Client: The target is a bacterial 4-hydroxybenzoyl-CoA thioesterase.

Target sequence: MWEGTLPPCMIYDHLFRVRYAETDQMGVAHHAVYLVWFEMARVEWIRALGFPWGDIEASGYAQAVHQTHLNYRRPARFDQLLVMRVALVEMRGPRMRFGYRLHDAADFDQHSDDAETLSFGSIELVWVTRDGRPTRLPKDHPANTMFASMPAHPDWDA

Starting minibinder: QPPYLLLSVARVRRNEDGQLVLRYDGQEFVIPPDDESRFDLDDLYMARLFSNGDGTYSLLAVEKR

Modelled complex:
């Protein structure tokens, strides 16, 4: 049993269903809603670490999206139960980059994720002040301590 | 691979010995008999797992999603 300080949460699997309003005339999820799903997964990942996004913003820090990469392999369809796997890939100075992989929730718990990846991608965010200037979380900010202790994670889209 | 925390989905099943288990990535985690009433067969649960670095996991906690 683990008795020391718990390791950082490197991977969070966000479970959700595709809503009817998210699908297009072809009966599949519109390509743009994946960014919403990425955001939802990232917010829940940060919450699971004990740092709800609203609390970080209240401390004076926000993030701006700098880059987004998306790759589509298989469509997602209305009412499909999905898992969005999210992890922090890199944090350096004012930048954080998250990696994402989307899977069908059926048999996900029994499967290596390589053969069942529906989509994958990444988002790079920049910490900013309320004025929009790039910044870093202070070294002694509790969230910074947690992020800085995370082991390196392979880039899922590379 | 360094150890890490994983929050993921797992299903509850009965194994060949009749024990109630959570399954993840081909691994089974026996649910103590005193806890069985908390779980429904074939339902999905959020499992807090510790990756041991050798392809195995330790189950730390479980909650209904």
């Amino acid at each position: 049993m683990w008795e020391g300080t718990l390791p950082p949460c490197m991977i969070y699997d966000h479970l959700f269903r595709v809503r009817y309003a998210e699908t297009d005339q072809m009966g599949v999820a519109h390509h743009a809603v994946y960014l919403v799903w990425f955001e939802m997964a990232r917010v829940e990942w940060i919450r699971a670490l004990g740092f709800p996004w609203g609390d970080i913003e209240a401390s004076g820090y926000a993030q701006a999206v700098h880059q987004t990469h998306l790759n589509y392999r298989r469509p997602a369809r209305f009412d499909q139960l999905l898992v969005m796997r999210v992890a922090l890939v890199e944090m350096r100075g004012p930048r954080m980059r998250f990696g994402y992989r989307l899977h069908d929730a059926a048999d996900f718990d029994q499967h290596s994720d390589d053969a069942e990846t529906l989509s994958f991608g990444s988002i790079e965010l920049v910490w900013v002040t309320r004025d929009g200037r790039p910044t870093r979380l202070p070294k002694d900010h509790p969230a910074n301590t947690m992020f800085a202790s995370m082991p390196a994670h392979p880039d899922w889209d590379a | 691979q360094p150890p890490y925390l994983l929050l993921s989905v797992a299903r509850v099943r009965r194994n060949e010995d009749g024990q109630l288990v959570l399954r993840y990535d081909g691994q089974e985690f026996v649910i103590p008999p005193d806890d069985e009433s908390r779980f429904d067969l074939d339902d999905l649960y959020m499992a807090r797992l510790f990756s041991n670095g050798d392809g195995t996991y330790s189950l730390l906690a479980v909650e209904k999603r």

Consultant: Every structure and binding effect here, however believable, is computed rather than measured.

Client: What does changing binder tyrosine 24 to phenylalanine do?

Consultant: It is expected to help, and this variant becomes the incumbent, the design that changes build on. Tyr24 hydrogen-bonds to target Arg85, whereas Phe24 only grazes target Arg85, Phe108 and Asp109. These contacts don't explain the gain.

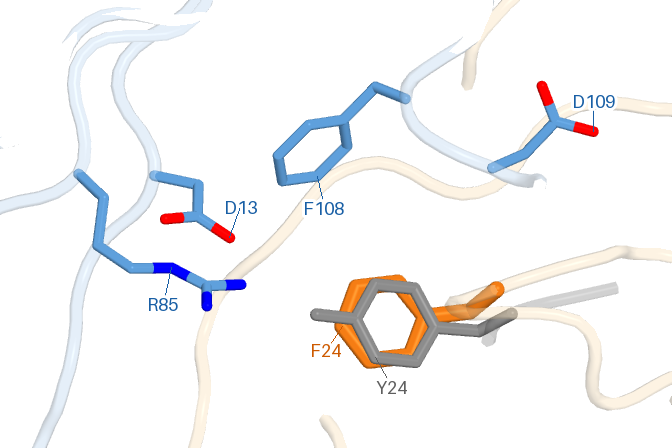
Tyrosine 24 (gray) to phenylalanine (orange), with target Arg85, Phe108 and Asp109 (blue). These views use one predicted model apiece and draw its polar contacts as dashes; the discussion ignores those that don't recur across predictions.

Client: And aspartate 25 to asparagine?

Consultant: That is expected to help too, and it is kept. This loop residue retains hydrogen bonds to target Asp109 and Ser112 and now bonds to target Asp113, as does binder Tyr57. Removing a negative charge probably lets the acidic target loop approach.

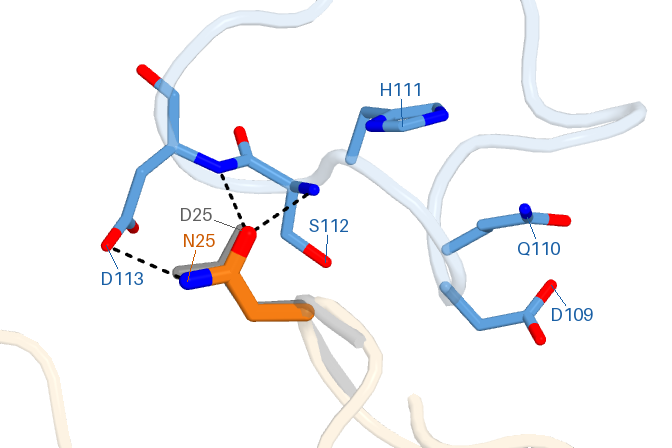
Aspartate 25 to asparagine, with target Asp109, Ser112 and Asp113.

Client: What about tyrosine 4 to phenylalanine?

Consultant: Removing this hydroxyl is expected to hurt, so Tyr4 stays. The ring still rests against target Ile11 but leaves target Cys9, though that loss may not be the cause.

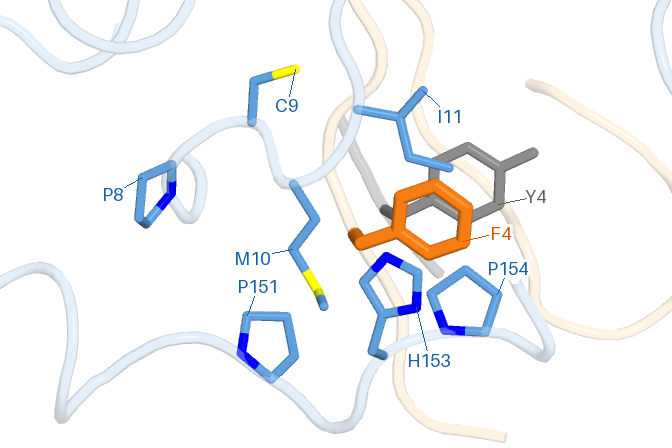
Tyrosine 4 to phenylalanine, with target Cys9 and Ile11.

Client: Asparagine 25 to phenylalanine?

Consultant: It is expected to hurt badly. The binder shifts, and Phe25 lies against target Ile11 and Arg85, giving up the bonds to target Asp109, Ser112 and Asp113. A nonpolar ring presumably cannot replace the amide in that network.

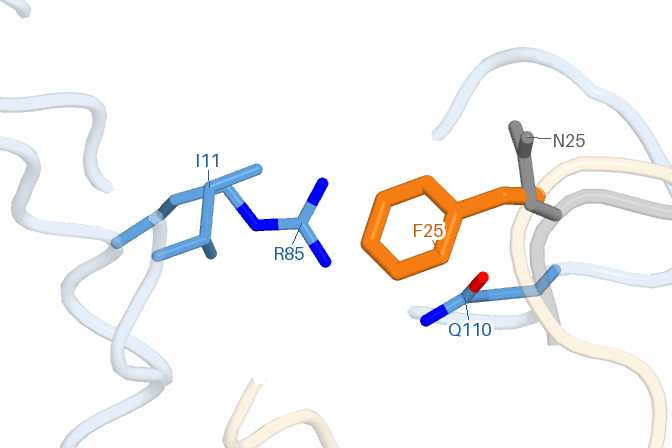
Asparagine 25 to phenylalanine, with target Ile11, Arg85 and Gln110, the old binder overlaid on the new pose.

Client: Suppose we combine tyrosine 4 to histidine, phenylalanine 24 to leucine and asparagine 25 to glycine.

Consultant: Together they are expected to hurt. His4 keeps tyrosine's contacts, but Leu24 and Gly25 lose their hold on the target loop, and binder Arg11 loses its salt bridge to target Asp109. No single change can be blamed.

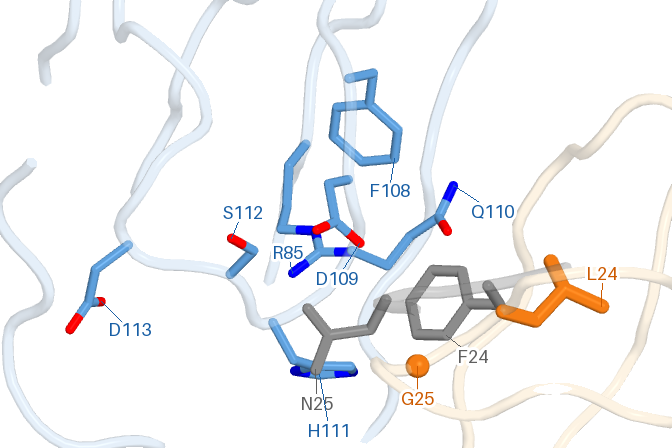
Asparagine 25 to glycine and phenylalanine 24 to leucine, with target Asp109, Ser112 and Asp113.

Client: How does phenylalanine 24 to valine fare alone?

Consultant: The smaller residue is expected to hurt greatly. In the incumbent, Phe24 sits against target Ser112; Val24 merely brushes target Asp109, and binder Asn25 loses its bonds to the backbone of target Ser112 and Asp113. The ring may brace the neighbouring binder loop.

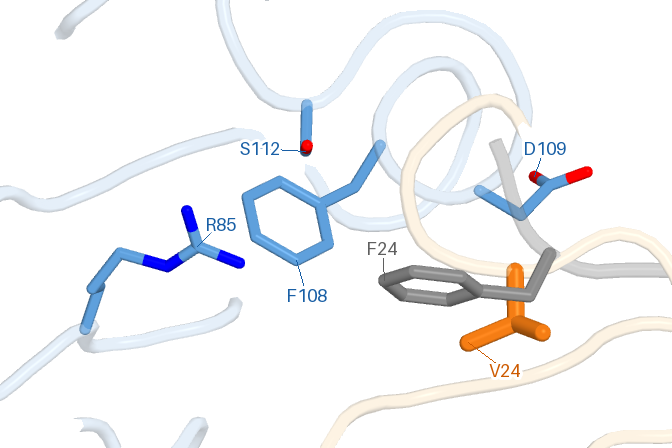
Phenylalanine 24 to valine, with target Asp109 and Ser112.

Client: Glycine 26 to asparagine, leucine 44 to glutamate and methionine 46 to tyrosine?

Consultant: This variant is expected to hurt severely, and no reliable bound arrangement emerges. In the incumbent, Gly26 makes backbone bonds with target Asp109 and Gln110, Leu44 meets target Leu15, and Met46 skims target Tyr12. A charge beside that leucine could be costly, but the changes aren't separated.

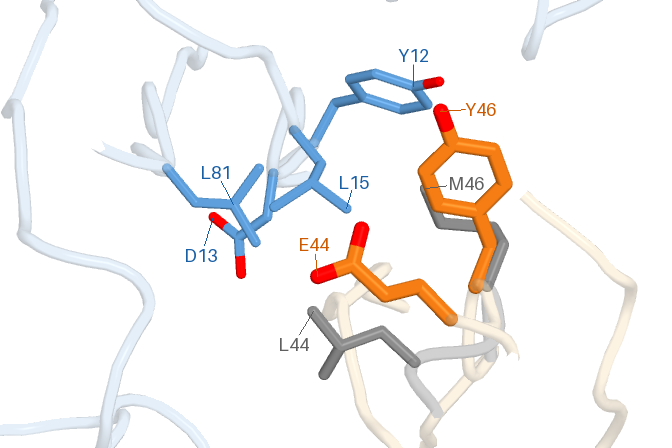
Methionine 46 to tyrosine and leucine 44 to glutamate, overlaid on the earlier pose, with target Tyr12 and Leu15.

Client: What happens with serine 8 to lysine?

Consultant: Lysine is expected to hurt a lot. Ser8, on the binder's first strand, hydrogen-bonds to target Asp13. Lys8 trades that bond for a salt bridge to target Asp113, but sits near the positive target Arg85, and the binder shifts. Bulk and repulsion may outweigh the new bridge.

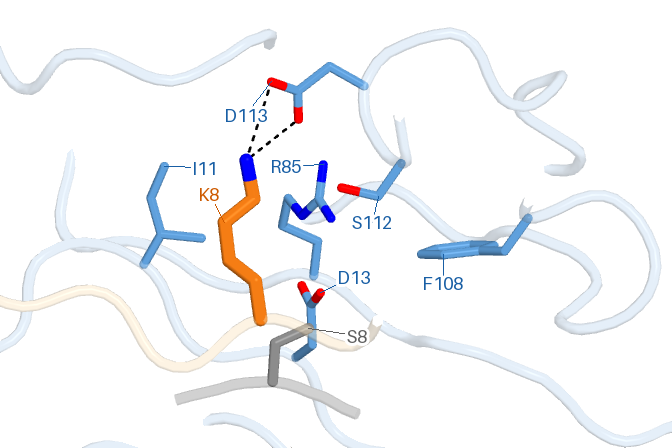
Serine 8 to lysine, with target Asp13, Arg85 and Asp113.

Client: And arginine 23 to tyrosine?

Consultant: That is also expected to hurt substantially. Arg23, on the second strand, forms a salt bridge with target Asp109, while Tyr23 finds no lasting partner. A neutral ring seems poorly matched to this acidic site.

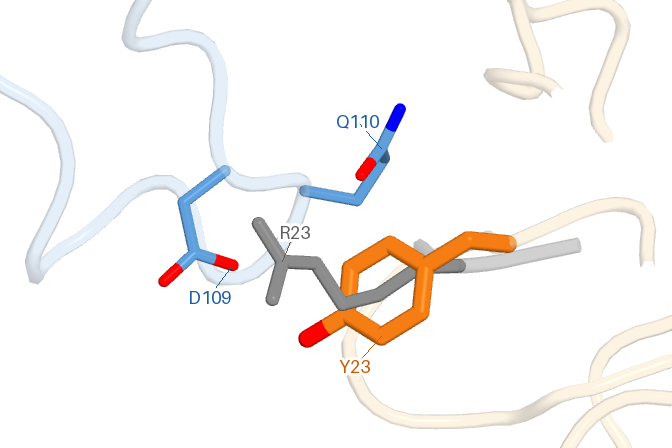
Arginine 23 to tyrosine, with target Asp109 and Gln110.

Client: Consider leucine 6 to tryptophan, asparagine 25 to glycine and tyrosine 57 to arginine.

Consultant: The combination is expected to hurt sharply. Trp6 stays on target Ile11 and adds a hydrogen bond to target Asp13. However, Gly25 keeps only a backbone bond to target Ser112, and Arg57 loses tyrosine's contact with target Asp113. The looser grip on that loop plausibly dominates.

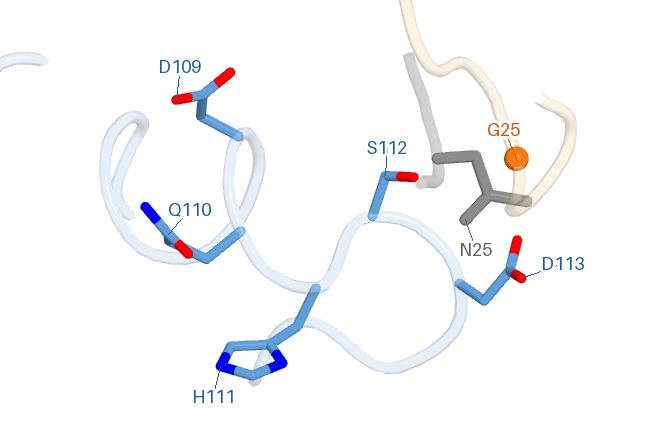
Asparagine 25 to glycine, with target Asp109, Ser112 and Asp113.

Client: Leucine 6 to alanine with arginine 23 to lysine?

Consultant: As a pair, they are expected to hurt heavily. Ala6 still touches target Ile11, but Lys23 fails to keep the salt bridge to target Asp109, and binder Leu5 swaps a backbone bond from target Cys9 to Pro8. Either shortened side chain could be responsible.

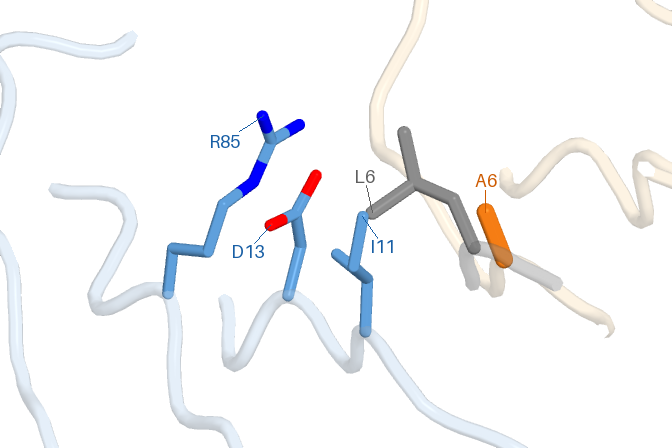
Leucine 6 to alanine, with target Ile11, Asp13 and Arg85.

Client: What about phenylalanine 24 to aspartate?

Consultant: It is expected to hurt badly, leaving the binder's placement uncertain. The ring against target Ser112 gives way to a negative charge, which the acidic target loop probably repels.

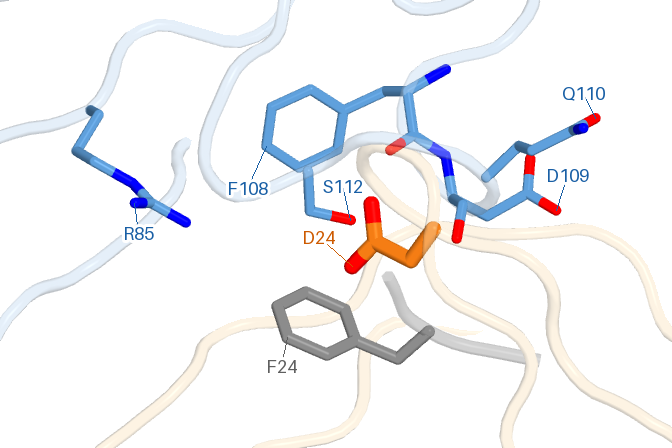
Phenylalanine 24 to aspartate, overlaid on the earlier pose, with target Asp109 and Ser112.

Client: Valine 9 to lysine?

Consultant: Here lysine is expected to hurt greatly, and no dependable complex is predicted. Val9 nestles against target Leu15 and Phe108, a greasy patch unlikely to accommodate a charge.

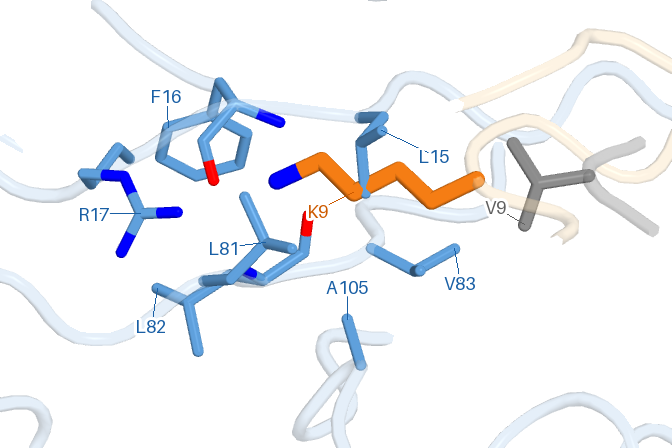
Valine 9 to lysine, overlaid on the earlier pose, with target Leu15, Leu81 and Val83.

Client: How about leucine 5 to isoleucine, leucine 6 to arginine and serine 8 to tyrosine?

Consultant: Those changes are expected to hurt severely, with no convincing fit to the target. In the incumbent, Leu5 pairs with the backbone of target Cys9 and Ile11, Leu6 covers that isoleucine, and Ser8 bonds to target Asp13. The strand pairing is probably disrupted, though the culprit is unclear.

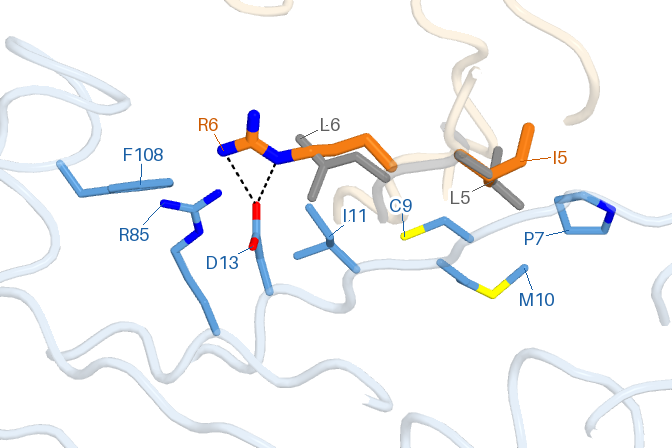
Leucine 5 to isoleucine and leucine 6 to arginine, with target Cys9, Met10 and Ile11.

Client: Tyrosine 4 to lysine plus tyrosine 57 to histidine?

Consultant: Replacing both is expected to hurt a great deal, so the incumbent stands. Binder residue 4 moves from target Cys9 and Ile11 to Met10, and His57 loses tyrosine's bond to target Asp113. Binder Leu5 also switches its backbone pairing to target Met10, suggesting the strand slips out of register.

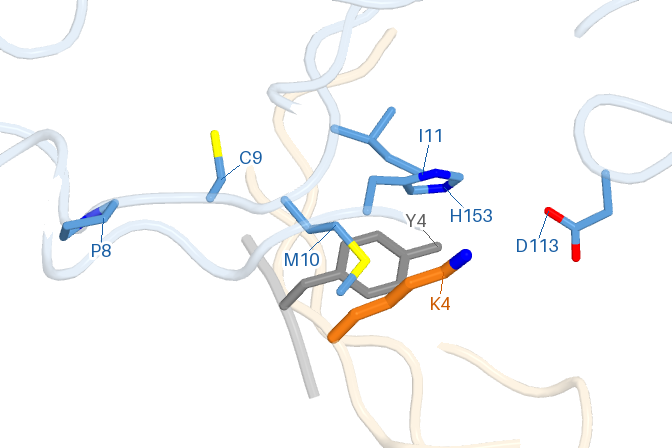
Tyrosine 4 to lysine, with target Cys9, Met10 and Ile11.

Client: And tyrosine 4 to isoleucine with leucine 7 to phenylalanine?

Consultant: This variant is expected to help and becomes the incumbent. Ile4 keeps contact with target Ile11 but not Cys9, so that cysteine contact appears dispensable. Phe7 retains leucine's contacts with target Met10 and Tyr12 and reaches target Ala48, while binder Pro3 gains a backbone bond to target Cys9. Longer pairing and broader packing may explain the gain, but neither change earns sole credit.

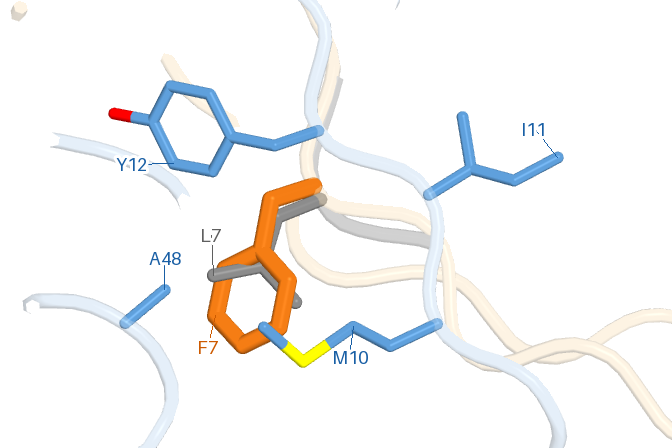
Leucine 7 to phenylalanine, with target Met10, Tyr12 and Ala48.

Client: What of phenylalanine 7 to leucine, leucine 44 to phenylalanine and arginine 48 to lysine?

Consultant: Jointly they are expected to help, and all are kept. Leu7 holds the same contacts, including target Ala48, so that reach needs no ring. Phe44, on the fourth strand, extends from target Leu15 to Leu81 and Ala105. Lys48 just grazes target Met1, where arginine has no stable contact. Fuller hydrophobic packing by Phe44 is a plausible cause, though not an isolated one.

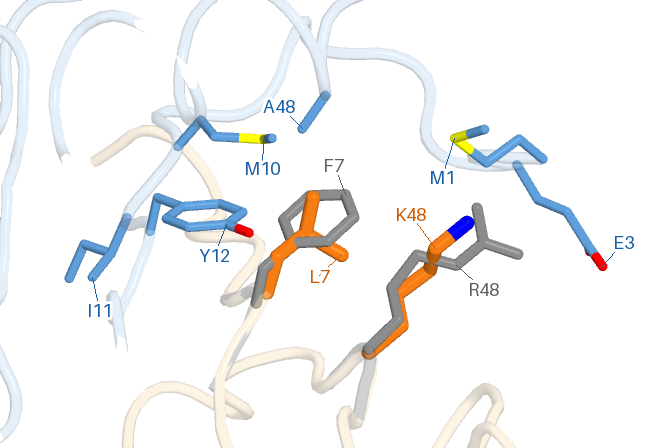
Phenylalanine 7 to leucine and arginine 48 to lysine, with target Met1, Met10, Tyr12 and Ala48.

Client: Which design is best overall?

Consultant: That incumbent, which is predicted to be far better than the start. It carries Ile4, Phe24, Asn25, Phe44 and Lys48.

Final sequence: QPPILLLSVARVRRNEDGQLVLRFNGQEFVIPPDDESRFDLDDFYMAKLFSNGDGTYSLLAVEKR

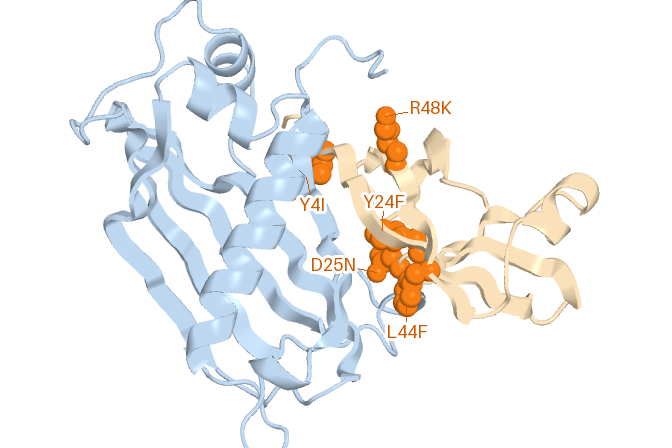
The final complex, target pale blue and binder pale orange, with side chains that differ from the start as orange spheres.

Client: So what does this target want?

Consultant: The predictions favor a binder strand whose residues 3, 5 and 7 pair with the backbone of target Cys9, Ile11 and Asp13, with hydrophobic side chains at binder positions 4 to 7 and a small, polar Ser8. Binder Val9 and Phe44 supply nonpolar cover around target Leu15.

For the acidic target loop, they favor binder Arg23 opposite target Asp109, binder Phe24 against target Ser112, and neutral hydrogen bonders, binder Asn25 and Tyr57, at target Asp113. Binder Gly26 adds backbone bonds.

In the binder, they disfavor lysine at 8 or 9, tyrosine at 23, small or acidic residues at 24, aspartate at 25, and phenylalanine at 4 or 25.